# An antibody Fv against a bacterial A-adding tRNA nucleotidyltransferase

The binder covered a surface of the bacterial A-adding tRNA nucleotidyltransferase made up of loops and the side of a helix. One loop presented two arginines with an aspartate between them, and neighbouring loops offered further aspartates and exposed backbone. The helix mixed nonpolar and charged residues.

Target sequence: MLVRERMSSPVVTIPRDADYQGALALMQEKRLRRLPVVDRDRRLVGIVAERDLLLAATRYPRAGVDVGEFMATRLVTATPGMDLTGAARLMLEHRVGGLPVLDNGALVGIITESDIFRRFVETQDGA

Starting Fv: VH: QVQLVQSGAEVKKPGASVKVSCKAFGYTFTSYQIHWVRQAPGQGLEWVGWINPDSGSTNYAQKFQGRVTMTRDTSISTAYMELSRLRSDDTAVYYCAREHKSFWLFDIWGQGTMVTVSS VL: DIQMTQSPSSVSASVGDRVTIACRASESRSVNLNWYQQRPGKAPQLLIYAASMLQSGVPSRFSGSGSGTDFTLTINSLQPEDFATYYCQQDQGTTWTFGGGTKLEIK

A model of the two together, with the target as the first chain:
């Protein structure tokens, strides 16, 4: 079972220079807890978590501060051809709940713990 | 006031090229992507491509690859779209549009430039 | 690419009516859906983004809803200025696809 078979694609992204309020609104509307952050050329440059933006709201309640100020830039990523077990091991090793999926540097999806748990549930149901 | 102002209408023969300009006012030109969208008479909207005015990077819809070139001149805050080897079905209004700061959508549109291709 | 299908292609209504316009995506993957209004002879204008969020300056009689593949635009208590063509648009930062449009005409 490969990452491309279970990843979410197309992935919801946010521009680096988006205001944090806009990113929070998008996360709430889409019920997402994290967003890959891309630059204007659509290259992956970070990932931002809802928790970080909620903290930003307490520090900058009236200011339009860019999500790039709060994003994580040291990224752990997966490839479409990676085994789901390999992706799961990366999540465990790096203590992250999701991995952006890159194909030759292009962001093509996101694979999460939920995607892995859904596969596990399917195998347990034996249907 | 934030706005995009486009060049005037063009009439061209099949096989020719056209270059449409889009001048930005009231904001920092290099901070926002510019998209091009066309609309044939009585038809819907069709995305052509985008340019990043800061880097000059472009991305074109597959249908237009090889025929469209998007450029910009940052000294006069102007984006350009050139479409070559024109056909009668390229007759359309061509819009430039600014990409929103926080989302992948178009918040400011130019007034449109009618390009008519006829023999 | 994701195809966007709008219905109906046209609708006649009177001032004060409530109108609902539908937009369907060909795939159920995460889609950001935006709505634009285009008055005759004018450029399109952003109306709603992220399925349900009103653009600044848009009257509260406009609302958007939907998820997955099915999205709607609702206009409560139509005003004379609302007679226009409405387009849905999907985006994911990599592709932009418009629906075919719905022309709202005065009855």
């Amino acid at each position: 079972m490969l990452v491309r078979e279970r990843m979410s694609s197309p992935v919801v992204t946010i521009p680096r220079d988006a205001d944090y309020q806009g990113a929070l609104a998008l996360m709430q509307e889409k019920r997402l807890r994290r967003l890959p952050v891309v630059d204007r050329d659509r290259r992956l440059v970070g990932i931002v978590a809802e928790r970080d933006l909620l903290l930003a709201a307490t520090r900058y309640p009236r200011a339009g501060v860019d999500v790039g100020e709060f994003m994580a830039t040291r990224l752990v990523t997966a490839t479409p051809g990676m085994d789901l077990t390999g992706a799961a091991r990366l999540m465990l090793e790096h203590r992250v709940g999701g991995l952006p999926v890159l194909d030759n540097g292009a962001l093509v999806g996101i694979i999460t713990e939920s995607d892995i748990f859904r596969r596990f549930v399917e195998t347990q149901d034996g249907a | 006031q934030v706005q995009l102002v486009q060049s005037g209408a063009e009439v061209k023969k099949p096989g020719a090229s056209v270059k449409v300009s889009c001048k930005a006012f009231g904001y920092t030109f290099t901070s926002y992507q510019i998209h091009w969208v066309r609309q044939a008479p009585g038809q819907g909207l069709e995305w052509v491509g985008w340019i990043n005015p800061d880097s000059g990077s472009t991305n074109y819809a597959q249908k237009f690859q090889g025929r469209v070139t998007m450029t910009r001149d940052t000294s006069i805050s102007t984006a350009y779209m050139e479409l070559s080897r024109l056909r009668s079905d390229d007759t359309a209004v061509y819009y430039c549009a600014r990409e929103h700061k926080s989302f992948w959508l178009f918040d400011i549109w130019g007034q449109g430039t009618m390009v008519t291709v006829s023999s | 690419d994701i195809q966007m299908t709008q219905s109906p292609s046209s609708v006649s209504a009177s001032v004060g009516d409530r109108v609902t316009i539908a937009c369907r995506a060909s795939e159920s993957r995460s889609v950001n859906l935006n709505w634009y209004q285009q008055r005759p002879g004018k450029a399109p204008q952003l109306l709603i983004y992220a399925a349900s969020m009103l653009q600044s300056g848009v009257p509260s009689r406009f609302s958007g809803s939907g998820s997955g593949t099915d999205f709607t635009l609702t206009i409560n208590s139509l005003q004379p200025e609302d007679f226009a063509t409405y387009y849905c648009q999907q985006d994911q930062g990599t592709t932009w696809t418009f629906g075919g449009g719905t022309k709202l005409e005065i009855k």

Every structure and every effect on binding described here came from computation, not experiment. Binder residues are marked heavy or light and numbered sequentially along each chain, not by an antibody scheme. The parent sequence means the best design at the time.

In the starting model, CDR-H3 reached across target T13 to G22, and its heavy E99 formed salt bridges with target R40 and R42. CDR-H2 met target D41, while the light chain touched the helix at target A25, E29 and K30.

## The aspartates and the helix

Heavy S102K was predicted to be detrimental to binding relative to the starting sequence. This CDR-H3 serine had rested against target A18 and hydrogen-bonded to the backbone of D19. The lysine variant could not be placed reliably and was dropped. Despite the acidic neighbours, a long cation probably could not replace a small hydroxyl so close to the backbone.

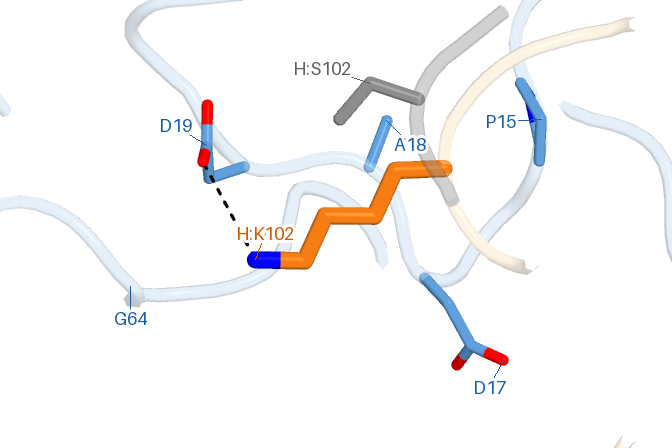
Heavy S102K, with the old side chain in gray, the new one in orange, and target residues including A18 and D19 in blue. In every panel, a dashed line is a polar contact in that particular model; the discussion ignores those that don't recur across predictions.

With light M53Y, predicted engagement with the target faded. The CDR-L2 methionine had lain against target A25 on the helix, and the variant's binding position was uncertain. A rigid aromatic ring may have fitted there less easily than a flexible chain. Methionine stayed.

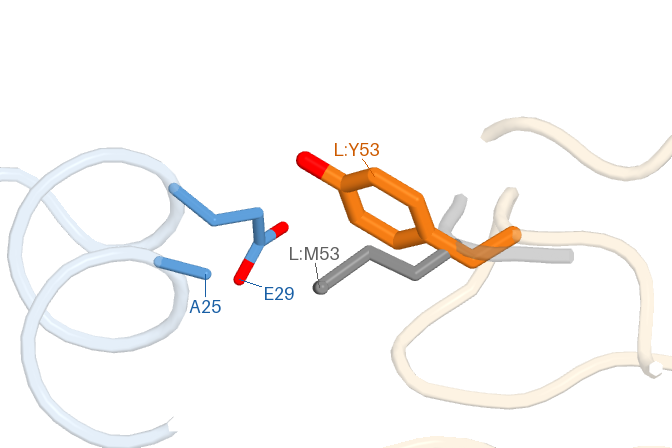
Light M53Y beside target A25 and E29.

Heavy H35P + heavy K101R + heavy F103Q amounted to a large downgrade in modelled binding. Heavy H35 had only grazed target R42, heavy K101 had formed salt bridges with target D19 and D66, and heavy F103 had covered target G22. No dependable complex emerged. Proline may have disturbed the strand supporting CDR-H1, but the three effects could not be separated.

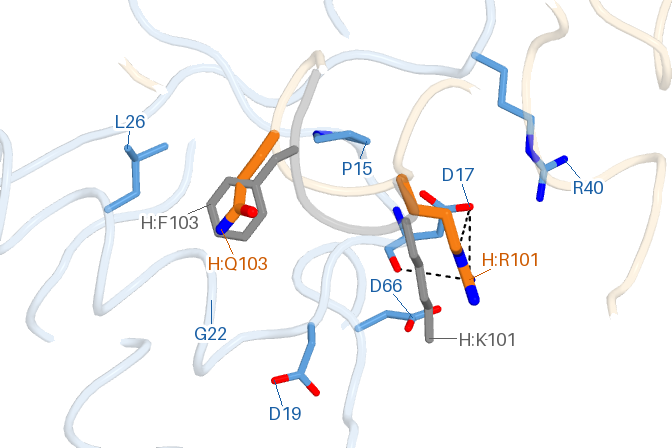
Heavy K101R and heavy F103Q near target D19, G22, L26 and D66.

Heavy K101Y was assessed alone, and the predicted verdict was a large loss. Besides its two salt bridges, the lysine had touched target D17 and bonded to target R40 through its backbone. Tyrosine's contacts were unresolved, but a neutral ring cannot form salt bridges, suggesting that this acidic patch favored a positive charge.

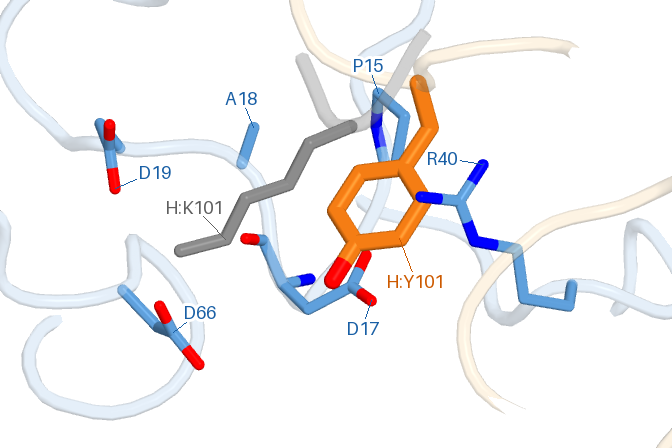
Heavy K101Y, laid onto the earlier design's pose, with target D17, D19 and D66.

## The arginine loop and its neighbours

Light W96Y was predicted to benefit binding. In CDR-L3, the tryptophan had simply leaned on target R42, whereas tyrosine hydrogen-bonded to it, and light T94 also came into contact with that arginine. A smaller ring bearing a hydroxyl plausibly suited the polar guanidinium group better. This variant became the parent sequence.

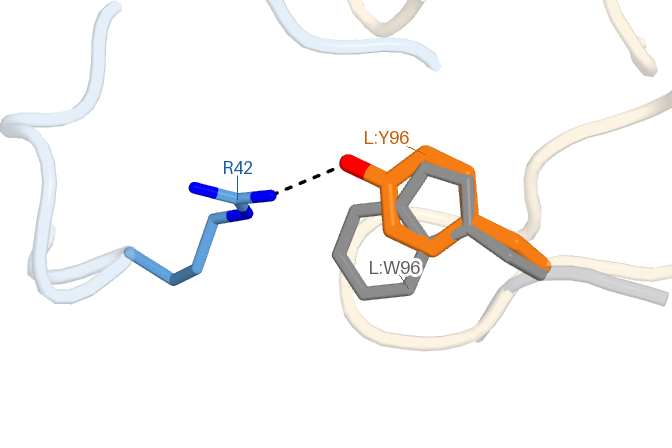
Light W96Y beside target R42.

Computed engagement fell sharply for heavy S55R + heavy W104M + light V31W. Heavy S55 had hydrogen-bonded to target D41, and the backbone of light V31 to target K30. Heavy W104 had bonded to target T13 while nestling among T13, P15, V38 and R42. The variant had no trustworthy placement. Losing that broad tryptophan contact was a plausible cause, although either enlarged side chain could also have interfered.

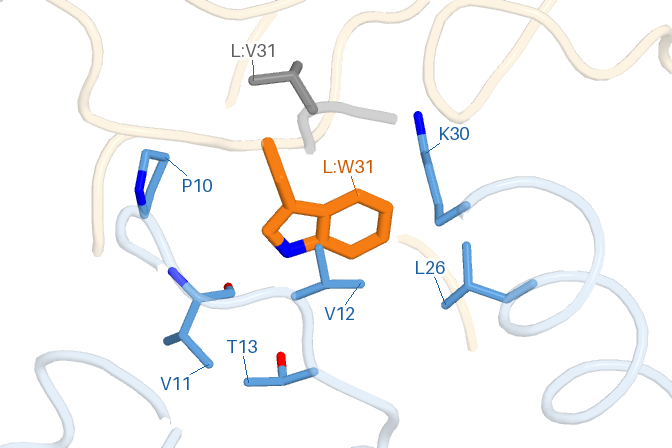
Light V31W near target V12, L26 and K30.

Heavy S31I + heavy N52F + heavy S102N was a large predicted downgrade. Heavy S31 had scarcely reached target R40, but heavy N52 had hydrogen-bonded to target D41, and heavy S102 to the backbone of target D19. The new arrangement was uncertain. Enlarging two small polar residues may have spoiled their fit, though no single mutation could be blamed.

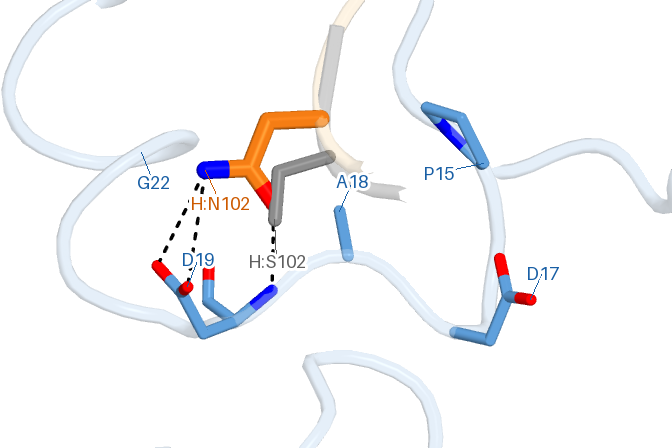
Heavy S102N near target A18, D19 and G22.

For heavy S31E + heavy N52Y + light Q92W, the computed verdict was a large loss. Light Q92 had made no lasting contact and heavy S31 very little, leaving heavy N52 as the only well-engaged residue replaced. No reliable complex resulted. Both variants with an aromatic ring at heavy 52 fared badly, hinting at crowding near target D41, but both carried other mutations.

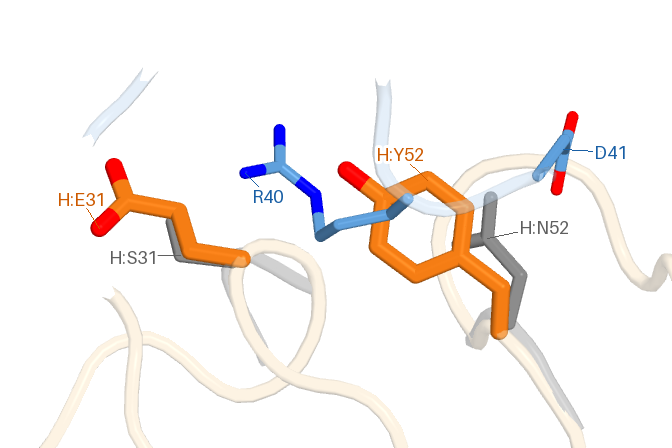
Heavy N52Y and heavy S31E, laid onto the earlier design's pose, with target R40 and D41.

Heavy W104Q was predicted to be strongly detrimental relative to the parent sequence. It removed the tryptophan spanning target T13, P15, V38 and R42, and the Fv no longer settled into a clear position. Glutamine can form hydrogen bonds but lacks the indole's broad nonpolar face, so that face probably mattered.

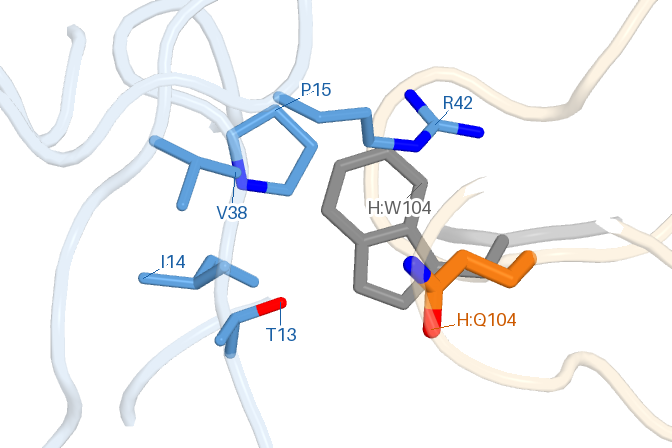
Heavy W104Q among target T13, P15, V38 and R42.

## The CDR-H3 base and the helix edge

With heavy D107E, modelled engagement intensified. Neither residue made steady contact with the target from the base of CDR-H3. Elsewhere, heavy Q33 gained a hydrogen bond to target R42, and heavy K101 lost its contact with target D17. The longer acid may have adjusted the loop, but the contacts did not clearly explain the gain. It joined light W96Y in the parent sequence.

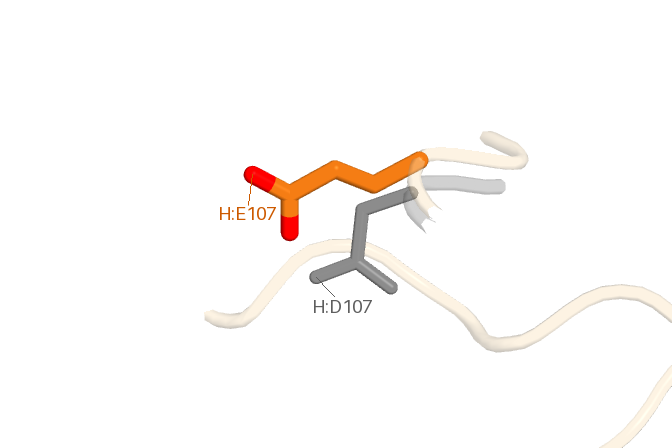
Heavy D107E, with no target residue close enough to be drawn.

Light M53L was a neutral mutation for predicted binding. Leucine kept the contact with target A25 and added one with E29. Set beside the tyrosine result, this suggested that the helix accepted a medium-sized aliphatic chain more readily than a ring. The parent sequence kept methionine.

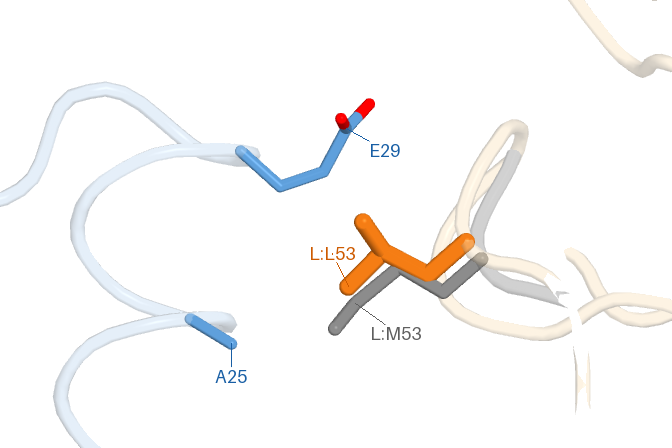
Light M53L beside target A25 and E29.

## CDR-H1 and the light loops around the arginines

Heavy Q33Y was assessed next, with a large loss as the predicted verdict. The CDR-H1 glutamine had lain against target R40 and hydrogen-bonded to its backbone and to target R42. Tyrosine kept only the packing. Heavy N52 and heavy S55 lost their bonds to target D41, and heavy E99 its salt bridge to target R42. A new salt bridge from light D91 to target R42 and a backbone bond from light A50 to target K30 apparently did not compensate.

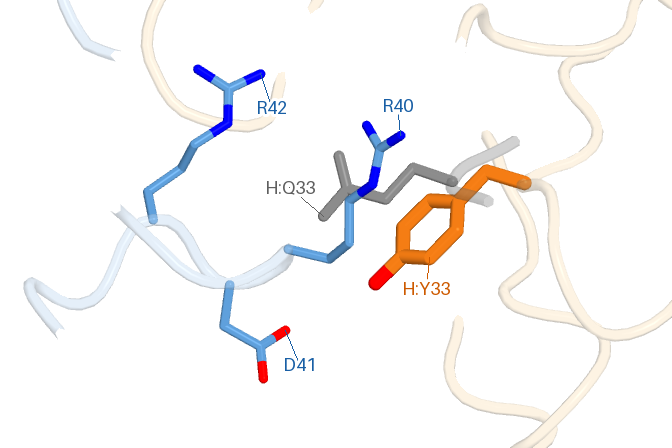
Heavy Q33Y beside target R40, D41 and R42.

Heavy Q33Y + light D91G + light Q92W was predicted to be beneficial relative to the parent sequence. The Fv shifted, and heavy Y33 now hydrogen-bonded to target R40 as well as lying against it. Light Q92 had by then been touching target P10; the tryptophan instead bonded to target T13 and rested on R42. Light 91 had no steady contact before or after.

Heavy S102 gained a bond to target D19 and light S30 one to the backbone of target V11, while light R29 came near the like-charged target R42. The bonds to target D41 and the heavy E99 bridge to target R42 were lost again, so they were dispensable in this arrangement. Glycine may have given the two rings room to settle, but the light mutations' contributions were not separated. All three were carried forward.

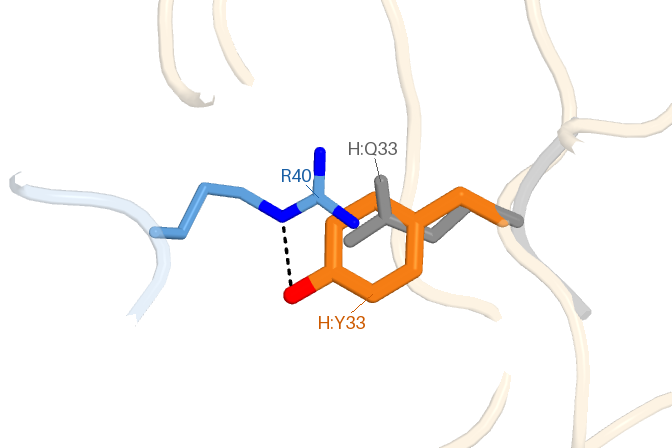
Heavy Q33Y beside target R40, with the old binder laid onto the new pose.

Expected engagement dropped steeply with light S30N + light W92R + light Y96W. The replaced residues had hydrogen-bonded to the target's V11 backbone, T13 and R40, respectively, and the variant could not be positioned with confidence. An arginine beside target R42 could have been repelled, and tryptophan at light 96 undid an earlier gain, but the cause was not isolated.

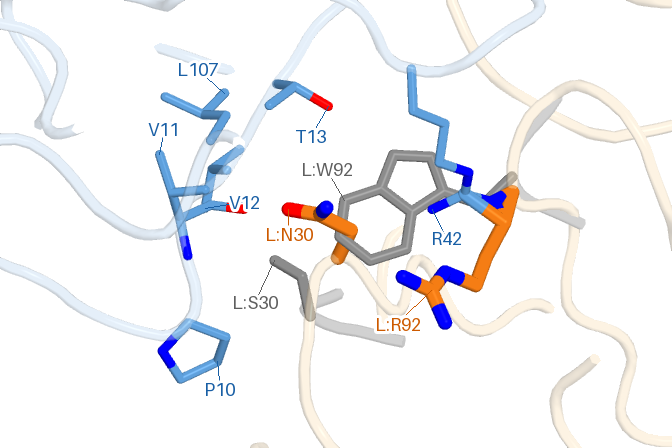
Light W92R and light S30N near target V11, T13 and R42.

Light R29I amounted to a neutral change in computed binding. It removed the CDR-L1 charge near target R42, and isoleucine made no steady contact. Heavy W104 and the backbone of light G91 gained contacts with target R42. Light W92 traded its bond to target T13 and its contact with R42 for packing against T13, and light G93 lost its bond to target R40. These changes may have cancelled out, and the parent sequence stood.

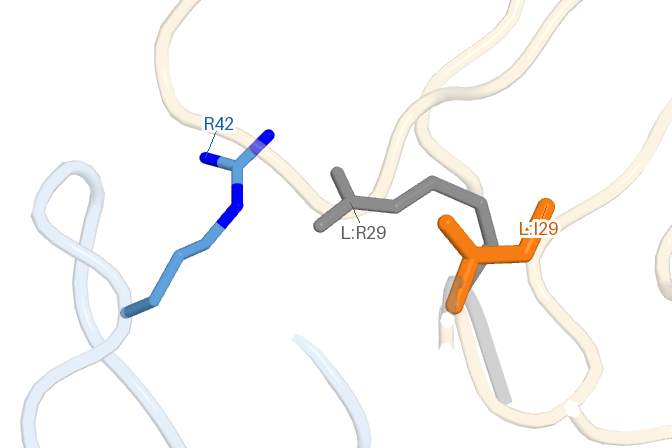
Light R29I near target R42.

## The whole interface

The best design carried heavy Q33Y + heavy D107E + light D91G + light Q92W + light W96Y. It was predicted to bind far better than the start, with a confidently modelled interface.

Final Fv: VH: QVQLVQSGAEVKKPGASVKVSCKAFGYTFTSYYIHWVRQAPGQGLEWVGWINPDSGSTNYAQKFQGRVTMTRDTSISTAYMELSRLRSDDTAVYYCAREHKSFWLFEIWGQGTMVTVSS VL: DIQMTQSPSSVSASVGDRVTIACRASESRSVNLNWYQQRPGKAPQLLIYAASMLQSGVPSRFSGSGSGTDFTLTINSLQPEDFATYYCQQGWGTTYTFGGGTKLEIK

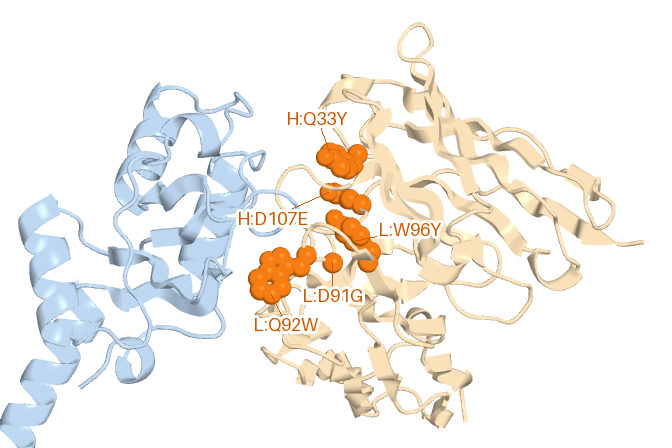
The final complex, with the target in pale blue, the binder in pale orange and side chains that differ from the start as orange spheres.

The predictions favored a CDR-H3 with lysine at heavy 101 facing target D66, a small hydroxyl at heavy 102 beside target D19, and tryptophan at heavy 104 against target P15. Glutamate was preferred to aspartate at heavy 107, apparently indirectly. On the helix, methionine or leucine served at light 53.

Around the target's arginines, the models favored aromatic residues able to hydrogen-bond. Light Y96 and heavy Y33 joined heavy E99 at target R40, and light W92 lay between target T13 and R42. Heavy Y33, light G91 and light W92 were supported only as a set.

The predictions argued against heavy Q33Y alone, tyrosine at heavy 101 or light 53, lysine at heavy 102, and giving up heavy W104. Aromatic rings at heavy 52 and arginine at light 92 also looked unfavorable, although they were seen only alongside other mutations.